The starting design is a 70-residue minibinder made of three helices, built against a DUF4145 domain-containing protein from Pseudomonadota. Here are the two chains.

Target: MGTTQGTTGTLSSVEPWKPKAVSIPTLVANISPSFSAISQQVEAAKSAGLDQLVGIGLRKALEFLVKDFAISGNREAADDIRSQTLSACINNYVLDENVKQCAARAAWLGNDETHYLRKWDTKDVEDLKVLVQLTTNWIDNVLLTRKYLAEMPKS

Starting design: QIKLSKELLKSAFVLLKSLYYDAKENGLPKEEAISLTMKAFREFLKKASEENKEQAEKLLKELEEIMENS

Co-folded model of the target and the binder:
């Protein structure tokens, strides 16, 4: 549906840009407003075809997501969590082994000295997008589970 | 060519600033982190239309000053 050529048609509808194409679960947005905000900037860069900015933004988005998730379940450790590297936070707080390995791979793409010295290629950006989405979906499941268990009788 | 709106410039500024601090915190020496970030900014500007280029260059200078003073 995203036809970009042939602008002589009747394409004149003007809607304010919205993050409808970026679907962030409500529970996730509640614990991480920063993830929501940076995701909007990533979408602007993606719409403009700016792969380097998309890669940069997705790396930062992952950091906000993981740290805010860790804080949401460990509020007493918030200052400690904020001071940790992203890799340490993933290791300590992303408990599903498959998702942990995905998030660690995404974090490693941003920490690799070779990556900082080279441009993000399209494959790296595509992989990072998938890895961030998988991490988001898992966190949403955890938050939903917490909500249901907190609302259920314990007896 | 990519239309260089003020909104896109703000997004690029935020994202490139985060690149600098991430690179530093992950072990790149300050001067290499600055060089990496400025290179990425200039590559972004090469793809952009001439619209708002003067504002973009002012933001590039502002970011450079922020990084040097960090």

The binder's first helix does most of the work, lying against a helical face of the target. Near its start, the binder's Ile2 and Leu8 sit on the target's Ala48 and Leu50. Further along, the binder's Ser11 and Val14 rest on the target's Gln41, Leu15 reaches Ile38 and Leu53, Leu16 also meets Leu53, and Leu19 covers Ile56 and Tyr116. Asp22 forms a salt bridge with the target's Lys60, although the target's Glu63, which has the same charge, is close by. Ala23 touches Tyr116. The second helix adds Leu36, against Tyr116, and Phe44, against Leu50 and Leu53. Every gain, loss and tie described here is a computer's estimate, as are the structures; nothing was measured in a lab.

With Leu16Thr/Asp22Phe, the binder was predicted to hold the target less firmly than the starting design, which stayed in place. Both changes fall in the first helix. Leu16 had been resting on the target's Leu53, and Asp22 had been paired with Lys60. The model could not place either new side chain with confidence. Phenylalanine has no charge to offer Lys60, so the lost salt bridge may be part of the problem, but the two changes were not separated.

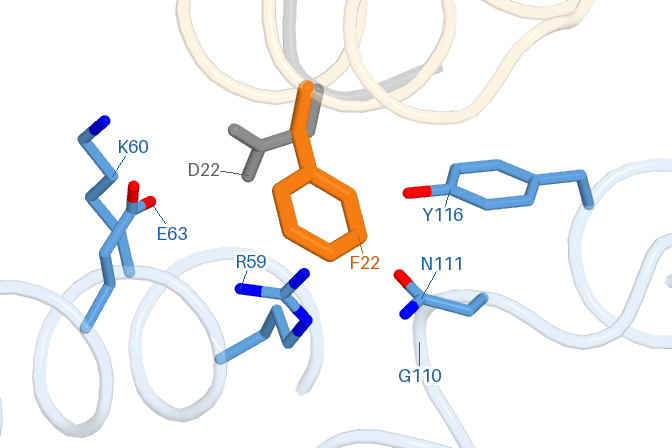
Close-up of Asp22Phe, with the variant laid onto the earlier design's pose: old side chain gray, new one orange, and target residues including Lys60, Glu63 and Tyr116 in blue. Dashes in these pictures mark polar contacts in a single prediction; the discussion ignores those that don't recur across predictions.

Leu16Tyr/Ser18Asp, applied to the starting design, was expected to yield a looser binder of the target, so it was not kept. Leu16 again gave up its place on the target's Leu53, this time to a larger ring with a polar tip. Ser18 had only grazed the target's Ile56 and Lys60. Neither replacement settled into a reliable position. Tyrosine's extra bulk may have been hard to fit where leucine had been, though Ser18Asp could share the blame.

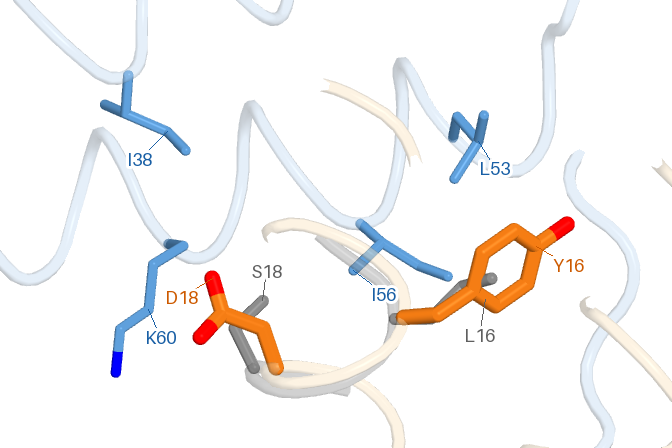
Close-up of Ser18Asp and Leu16Tyr beside the target's Ile38, Leu53, Ile56 and Lys60.

Next came Glu43Phe/Glu57Lys, and the binder was now predicted to bind the target less readily. The starting design remained the best design so far. Glu43 is in the second helix and Glu57 in the third, and neither had a steady contact with the target to lose. The new side chains had no dependable placement either, so the contacts don't explain this result.

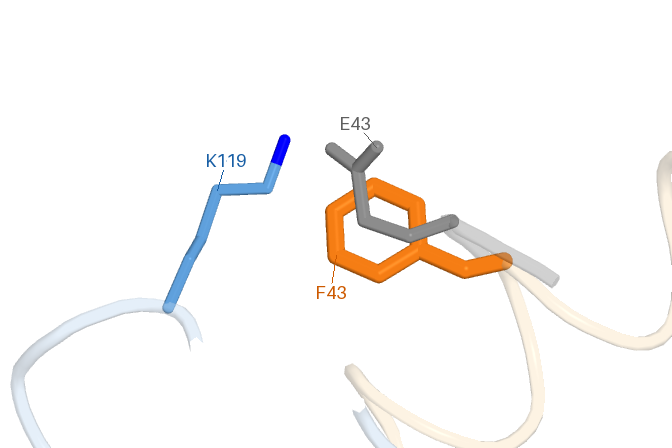
Close-up of Glu43Phe beside the target's Lys119.

So here's the deal with the Leu15Val mutant: it was predicted to bind the target worse, and it was set aside. This was a single change, so the loss belongs to it. Leu15 sits in the first helix, where it touched the target's Ile38 and Leu53. Valine is just as greasy but shorter, and the model was unsure where it went. The likeliest reading is that valine fills this spot less well.

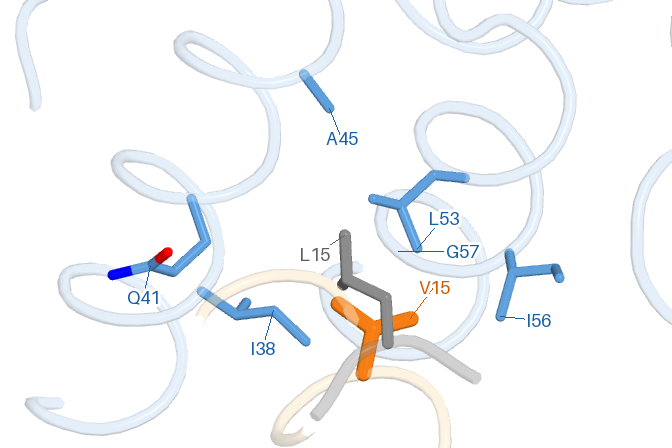
Close-up of Leu15Val beside target residues including Ile38, Gln41 and Leu53.

With Asn26Pro/Leu36Phe/Phe44Glu present, the binder's hold on the target was expected to loosen, and the starting design stayed. Asn26, late in the first helix, had brushed the target's Asn111 and Tyr116; Leu36 had rested on Tyr116; Phe44 had covered Leu50 and Leu53. None of the three replacements had a trustworthy position. A charged glutamate is a poor match for two target leucines, which may have contributed, but any of the three could be responsible.

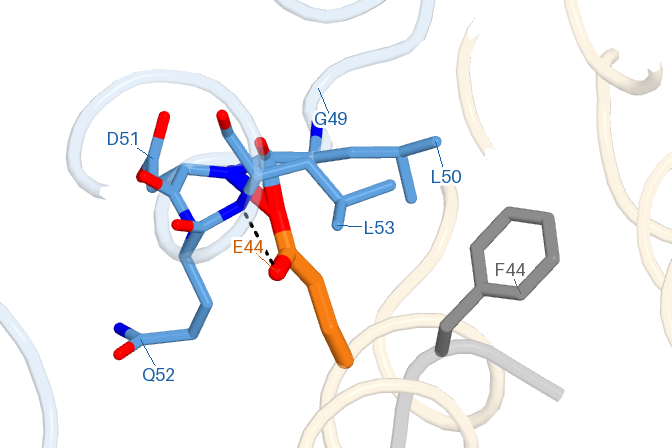
Close-up of Phe44Glu beside target residues including Leu50, Gln52 and Leu53.

With Leu4Phe/Leu8Gln/Ala40Val, the binder was predicted to hold the target far more firmly, and all three changes were carried forward. Leu4, in the loop before the first helix, had no steady contact, whereas Phe4 settled on the target's Ala48 and Leu50. Gln8 kept its contact with Ala48 and added a hydrogen bond to the target's Ser47. Val40, in the second helix, only grazed Leu53, Ile56 and Tyr116. Ser11 also gained hydrogen bonds to the backbone of the target's Gln41 and Ala45, while Ala23 lost Tyr116 and Phe44 lost Leu53. The new greasy contact at Phe4 probably helped, but this mutant alone can't divide the credit.

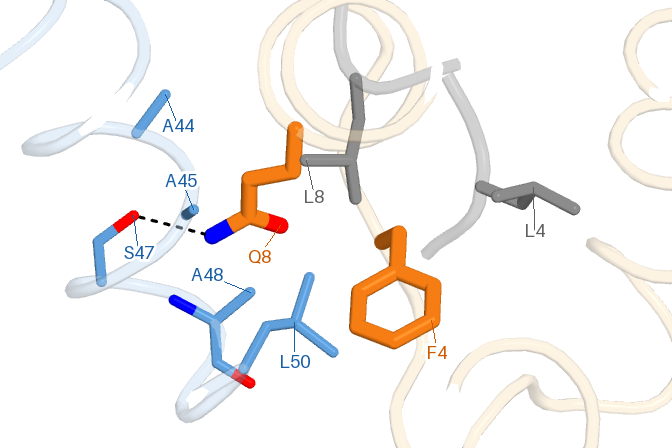
Close-up of Leu8Gln and Leu4Phe beside the target's Ala44, Ala45, Ser47, Ala48 and Leu50.

Phe4Val, applied to this new best design, was expected to yield a much looser binder of the target, so Phe4 stayed. Because nothing else changed, this mutant isolates the position. Phe4 had been lying on the target's Ala48 and Leu50; the model had no firm placement for Val4. Valine is greasy too, so the likely shortfall is size, or the missing aromatic ring.

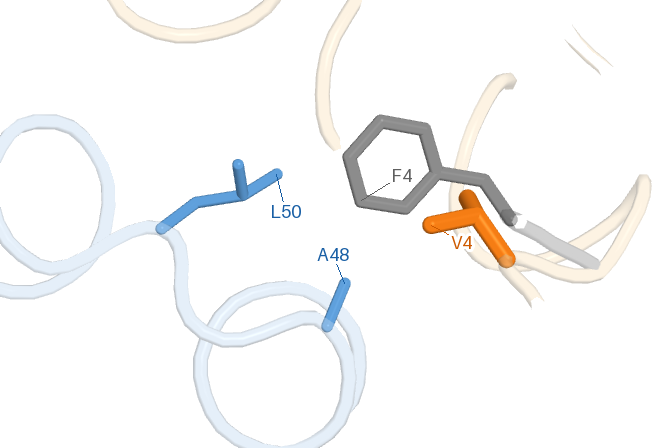
Close-up of Phe4Val beside the target's Ala48 and Leu50.

Glu7Met/Ser11Asn/Val14Lys was next, all in the first helix, and the binder was now predicted to bind the target far less readily. It was dropped. Glu7 had merely grazed the target's Ala44. Ser11 had been hydrogen-bonded to the backbone of Gln41 and Ala45, and Val14 had rested on Gln41. All three new side chains were poorly resolved. Asparagine is bulkier than serine and may not fit the same snug spot, but the changes came as a set and so did the loss.

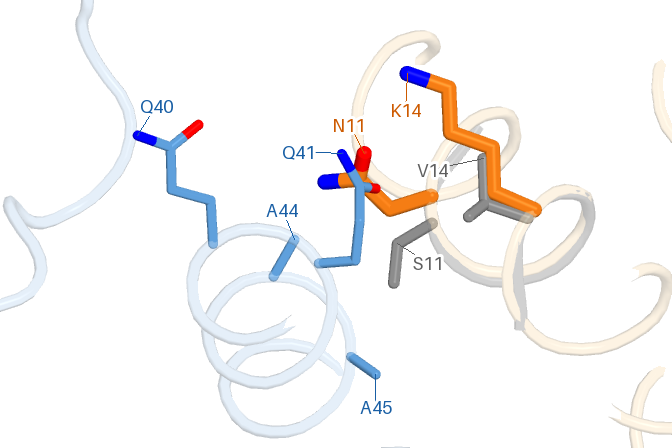
Close-up of Ser11Asn and Val14Lys, with the variant laid onto the earlier design's pose, beside the target's Gln40, Gln41, Ala44 and Ala45.

So here's the deal with the Ala23Asn mutant: it was predicted to bind the target better, and Asn23 was carried forward. Ala23, near the end of the first helix, no longer had a steady contact in the best design so far. Asn23 lightly touched the target's Thr114 and His115. Elsewhere, the binder's Lys47 lost a hydrogen bond to the backbone of Gly49. A polar side chain plausibly suits those polar neighbors, though such slight contact explains the gain only in part.

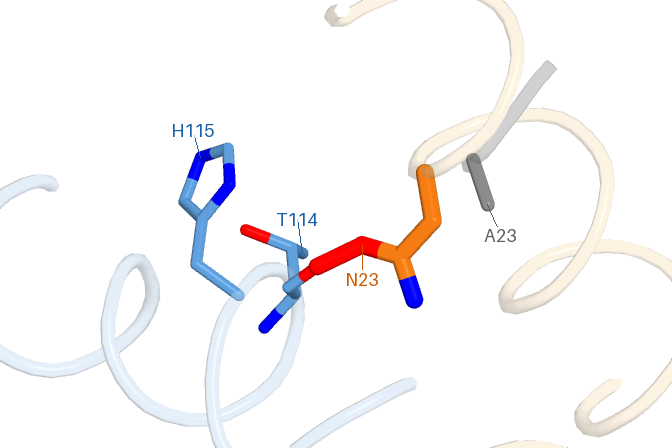
Close-up of Ala23Asn beside the target's Thr114 and His115.

With Gln8Asp/Lys10Arg/Leu36Ile present, the binder's hold on the target was expected to loosen badly, so the mutant was rejected. Asp8 still touched the target's Ala48 but lost the hydrogen bond to Ser47. Arg10 grazed Gln41 just as Lys10 had. Ile36 lost the contact Leu36 had made with Leu117, and Ser11 lost its hydrogen bond to the backbone of Gln41. Aspartate is shorter than glutamine, which may be why Ser47 was no longer reached; the trio leaves open how much that mattered.

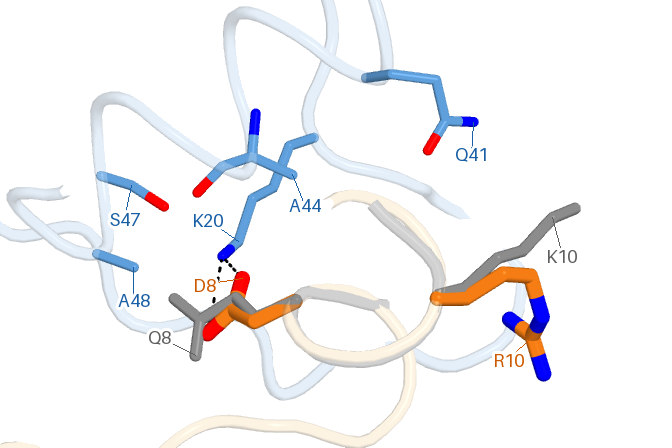
Close-up of Gln8Asp and Lys10Arg beside target residues including Gln41, Ser47 and Ala48.

With Phe4Tyr/Lys10Arg/Val14Ala, the binder was predicted to hold the target far less firmly, and the best design so far was unchanged. Phe4 had been sitting on the target's Ala48 and Leu50, Val14 had been on Gln41, and Lys10 had barely met Gln41. None of the new side chains had a clear position. Alanine is smaller than valine and would cover less of Gln41, while tyrosine keeps the ring at position 4 but adds a polar group. Which change did the damage is unknown.

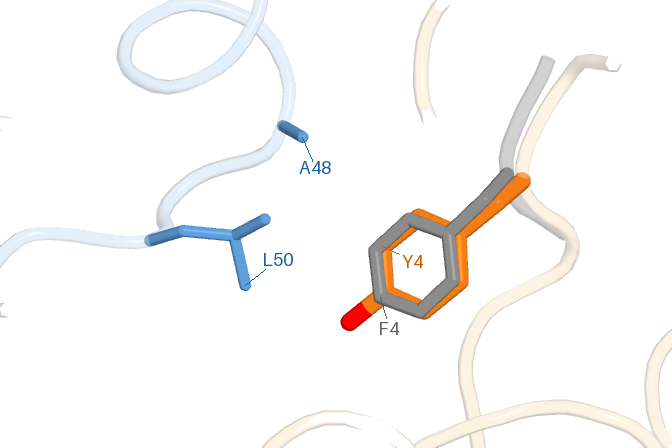
Close-up of Phe4Tyr beside the target's Ala48 and Leu50.

Leu19Asn, applied to the best design so far, was expected to yield a looser binder of the target, and Leu19 was kept. The residue sits in the first helix against the target's Ile56, and Asn19 stayed against that same residue. The contact survived but its character changed: a polar side chain is a weaker partner for greasy isoleucine, which probably accounts for the loss.

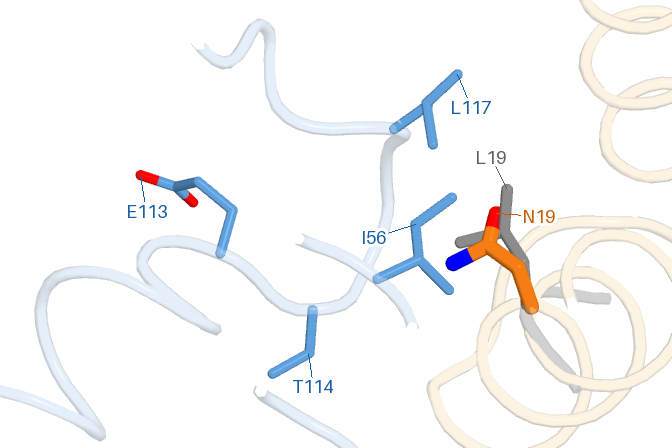
Close-up of Leu19Asn beside the target's Ile56, Glu113, Thr114 and Leu117.

Then came Leu16Ile/Asp22Glu/Phe44Met, and the binder was now predicted to bind the target much less readily. None of it was kept. These are mild swaps: greasy for greasy at 16 and 44, acid for acid at 22. Before them, Leu16 touched the target's Leu53, Asp22 paired with Lys60, and Phe44 covered Leu50. Afterward, the model was confident of none of the three. Since the general chemistry was preserved, size and shape may matter here, at one or more of these positions.

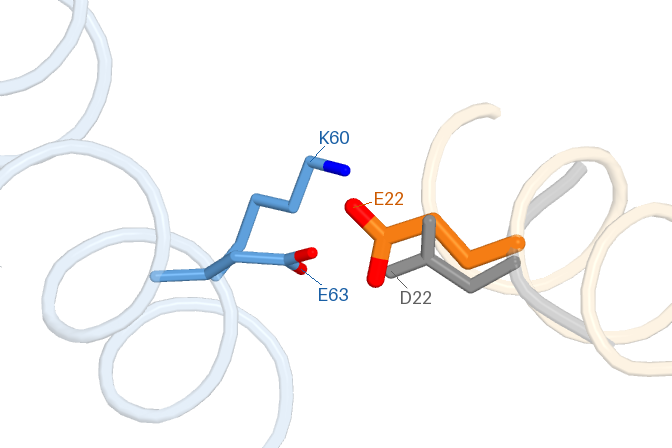
Close-up of Asp22Glu, with the variant laid onto the earlier design's pose, beside the target's Lys60 and Glu63.

So here's the deal with the Leu28Lys/Pro29Ser mutant: it was predicted to bind the target better, and both changes were carried forward. They sit in the loop between the first and second helices, with no steady target contact before or after. The contacts therefore don't explain the gain. Polar residues do tend to suit a loop exposed to water, which is one possible reason.

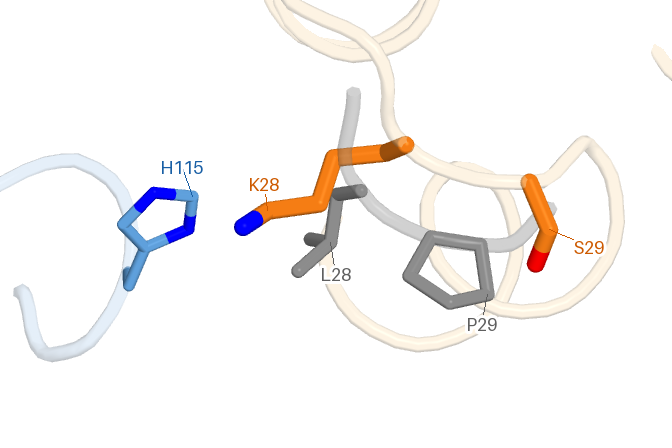
Close-up of Leu28Lys and Pro29Ser beside the target's His115.

With Leu19Asn/Leu36Ile present, the binder's hold on the target was expected to loosen, so neither change was kept. Asn19 again lay against the target's Ile56, and position 36 had no steady contact with either side chain. Ser11 lost the hydrogen bond its backbone had made to Gln41. The mismatch between asparagine and Ile56 is again the simplest suspect, given the earlier loss with Leu19Asn alone.

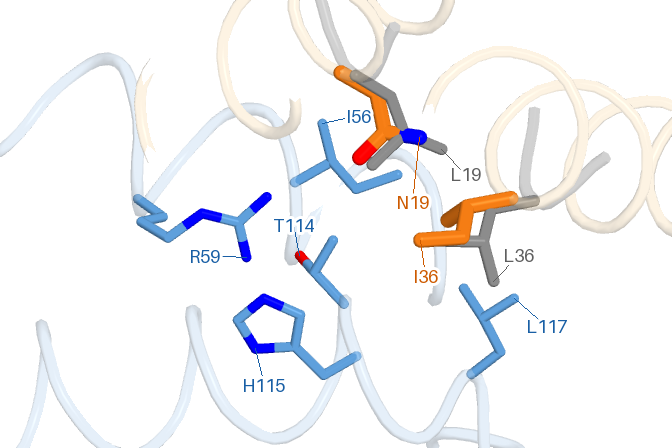
Close-up of Leu19Asn and Leu36Ile beside target residues including Ile56, His115 and Leu117.

With Leu15Ser/Lys28Gln, the binder was predicted to hold the target far less firmly, and the best design so far stood. Leu15 had been touching the target's Ile38, Gln41 and Leu53, while Lys28 had touched nothing steadily. Neither new side chain could be placed with confidence. Serine is small and polar, so it probably can't replace leucine's greasy contact, though Lys28Gln was not tested apart from it.

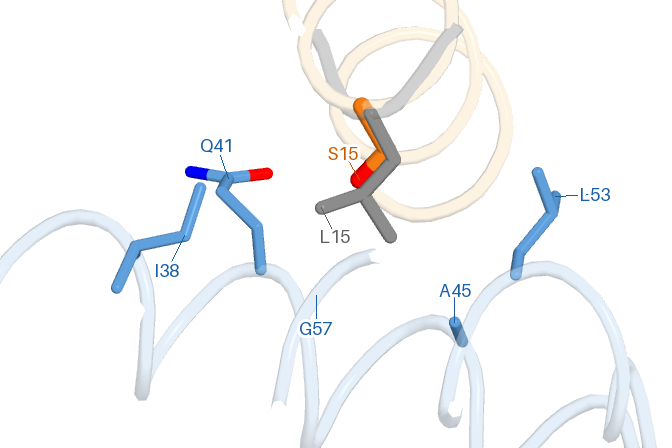
Close-up of Leu15Ser, with the variant laid onto the earlier design's pose, beside target residues including Ile38, Gln41 and Leu53.

Ser18Ile/Leu19Asn/Glu64Leu, applied to the best design so far, was expected to yield a binder of the target roughly equivalent to it, and it was not adopted. Ile18 made fuller contact with the target's Ile38 and Lys60, and Val40 now rested on Leu53, Ile56 and Tyr116. Asn19 stayed on Ile56, Leu64 touched nothing, and Ser11's backbone lost its hydrogen bond to Gln41. Added greasy contact from Ile18 may have offset the cost of Asn19, but Glu64Leu can't be ruled out as a contributor.

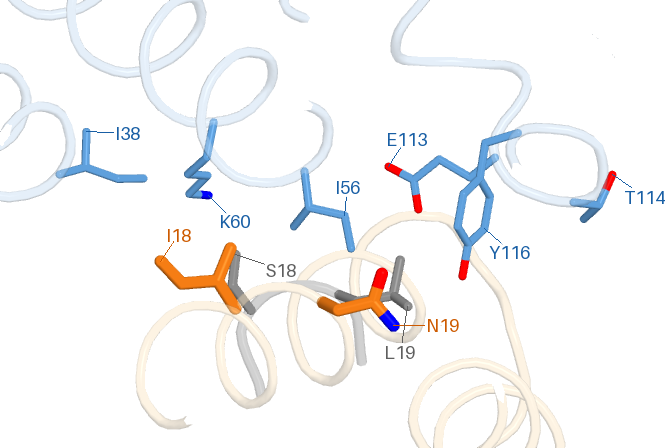
Close-up of Leu19Asn and Ser18Ile beside target residues including Ile38, Ile56, Lys60 and Tyr116.

Leu36Ile was then tried alone, and the binder was now predicted to bind the target about as before. Leu36 stayed. Ile36 grazed the target's Tyr116, where Leu36 had no steady contact, while Ser11's backbone again lost its hydrogen bond to Gln41. Leucine and isoleucine are equally greasy and similar in size, which fits the near tie.

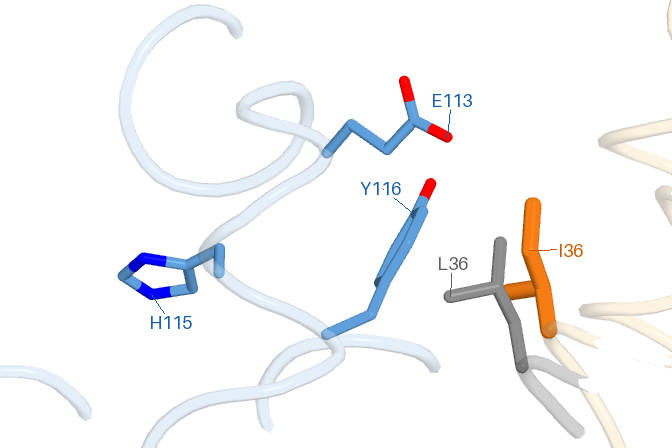
Close-up of Leu36Ile beside the target's Glu113, His115 and Tyr116.

That leaves the mutant with Leu28Lys/Pro29Ser as the best overall. It carries Leu4Phe, Leu8Gln, Ala23Asn, Leu28Lys, Pro29Ser and Ala40Val, and it is predicted to bind far better than the starting design.

Final design: QIKFSKEQLKSAFVLLKSLYYDNKENGKSKEEAISLTMKVFREFLKKASEENKEQAEKLLKELEEIMENS

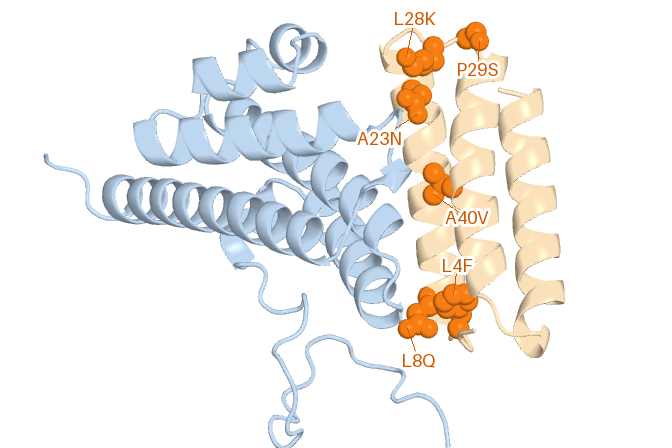
The whole final complex, with the target in pale blue, the binder in pale orange, and the side chains that differ from the start shown as orange spheres.

What does this target want from a binder? The predictions favor a greasy first helix with a few well-placed polar groups. Position 15 wants leucine to cover the target's Ile38 and Leu53: valine alone was predicted to be worse, and serine did badly in a pair. Position 19 also favors leucine, against Ile56; asparagine cost predicted affinity alone and was tolerated only alongside other changes. Position 4 wants phenylalanine on Ala48 and Leu50, since valine alone was predicted to be far worse.

Other lessons are less certain because the changes came in groups. Keeping Leu16 on Leu53, Asp22 opposite Lys60, Val14 on Gln41 and Phe44 on Leu50 looks sensible, as every mutant that altered them was predicted to lose ground. The same caution covers Ser11, with its hydrogen bonds to Gln41 and Ala45, and Gln8, which reaches Ser47. Asparagine at 23 is favored near Thr114 and His115, and so is the Lys28/Ser29 pair in the loop. Position 36 accepts leucine or isoleucine about equally. Above all, the predictions advise against trimming or adding polarity to the side chains that meet Ile38, Leu53 and Ile56.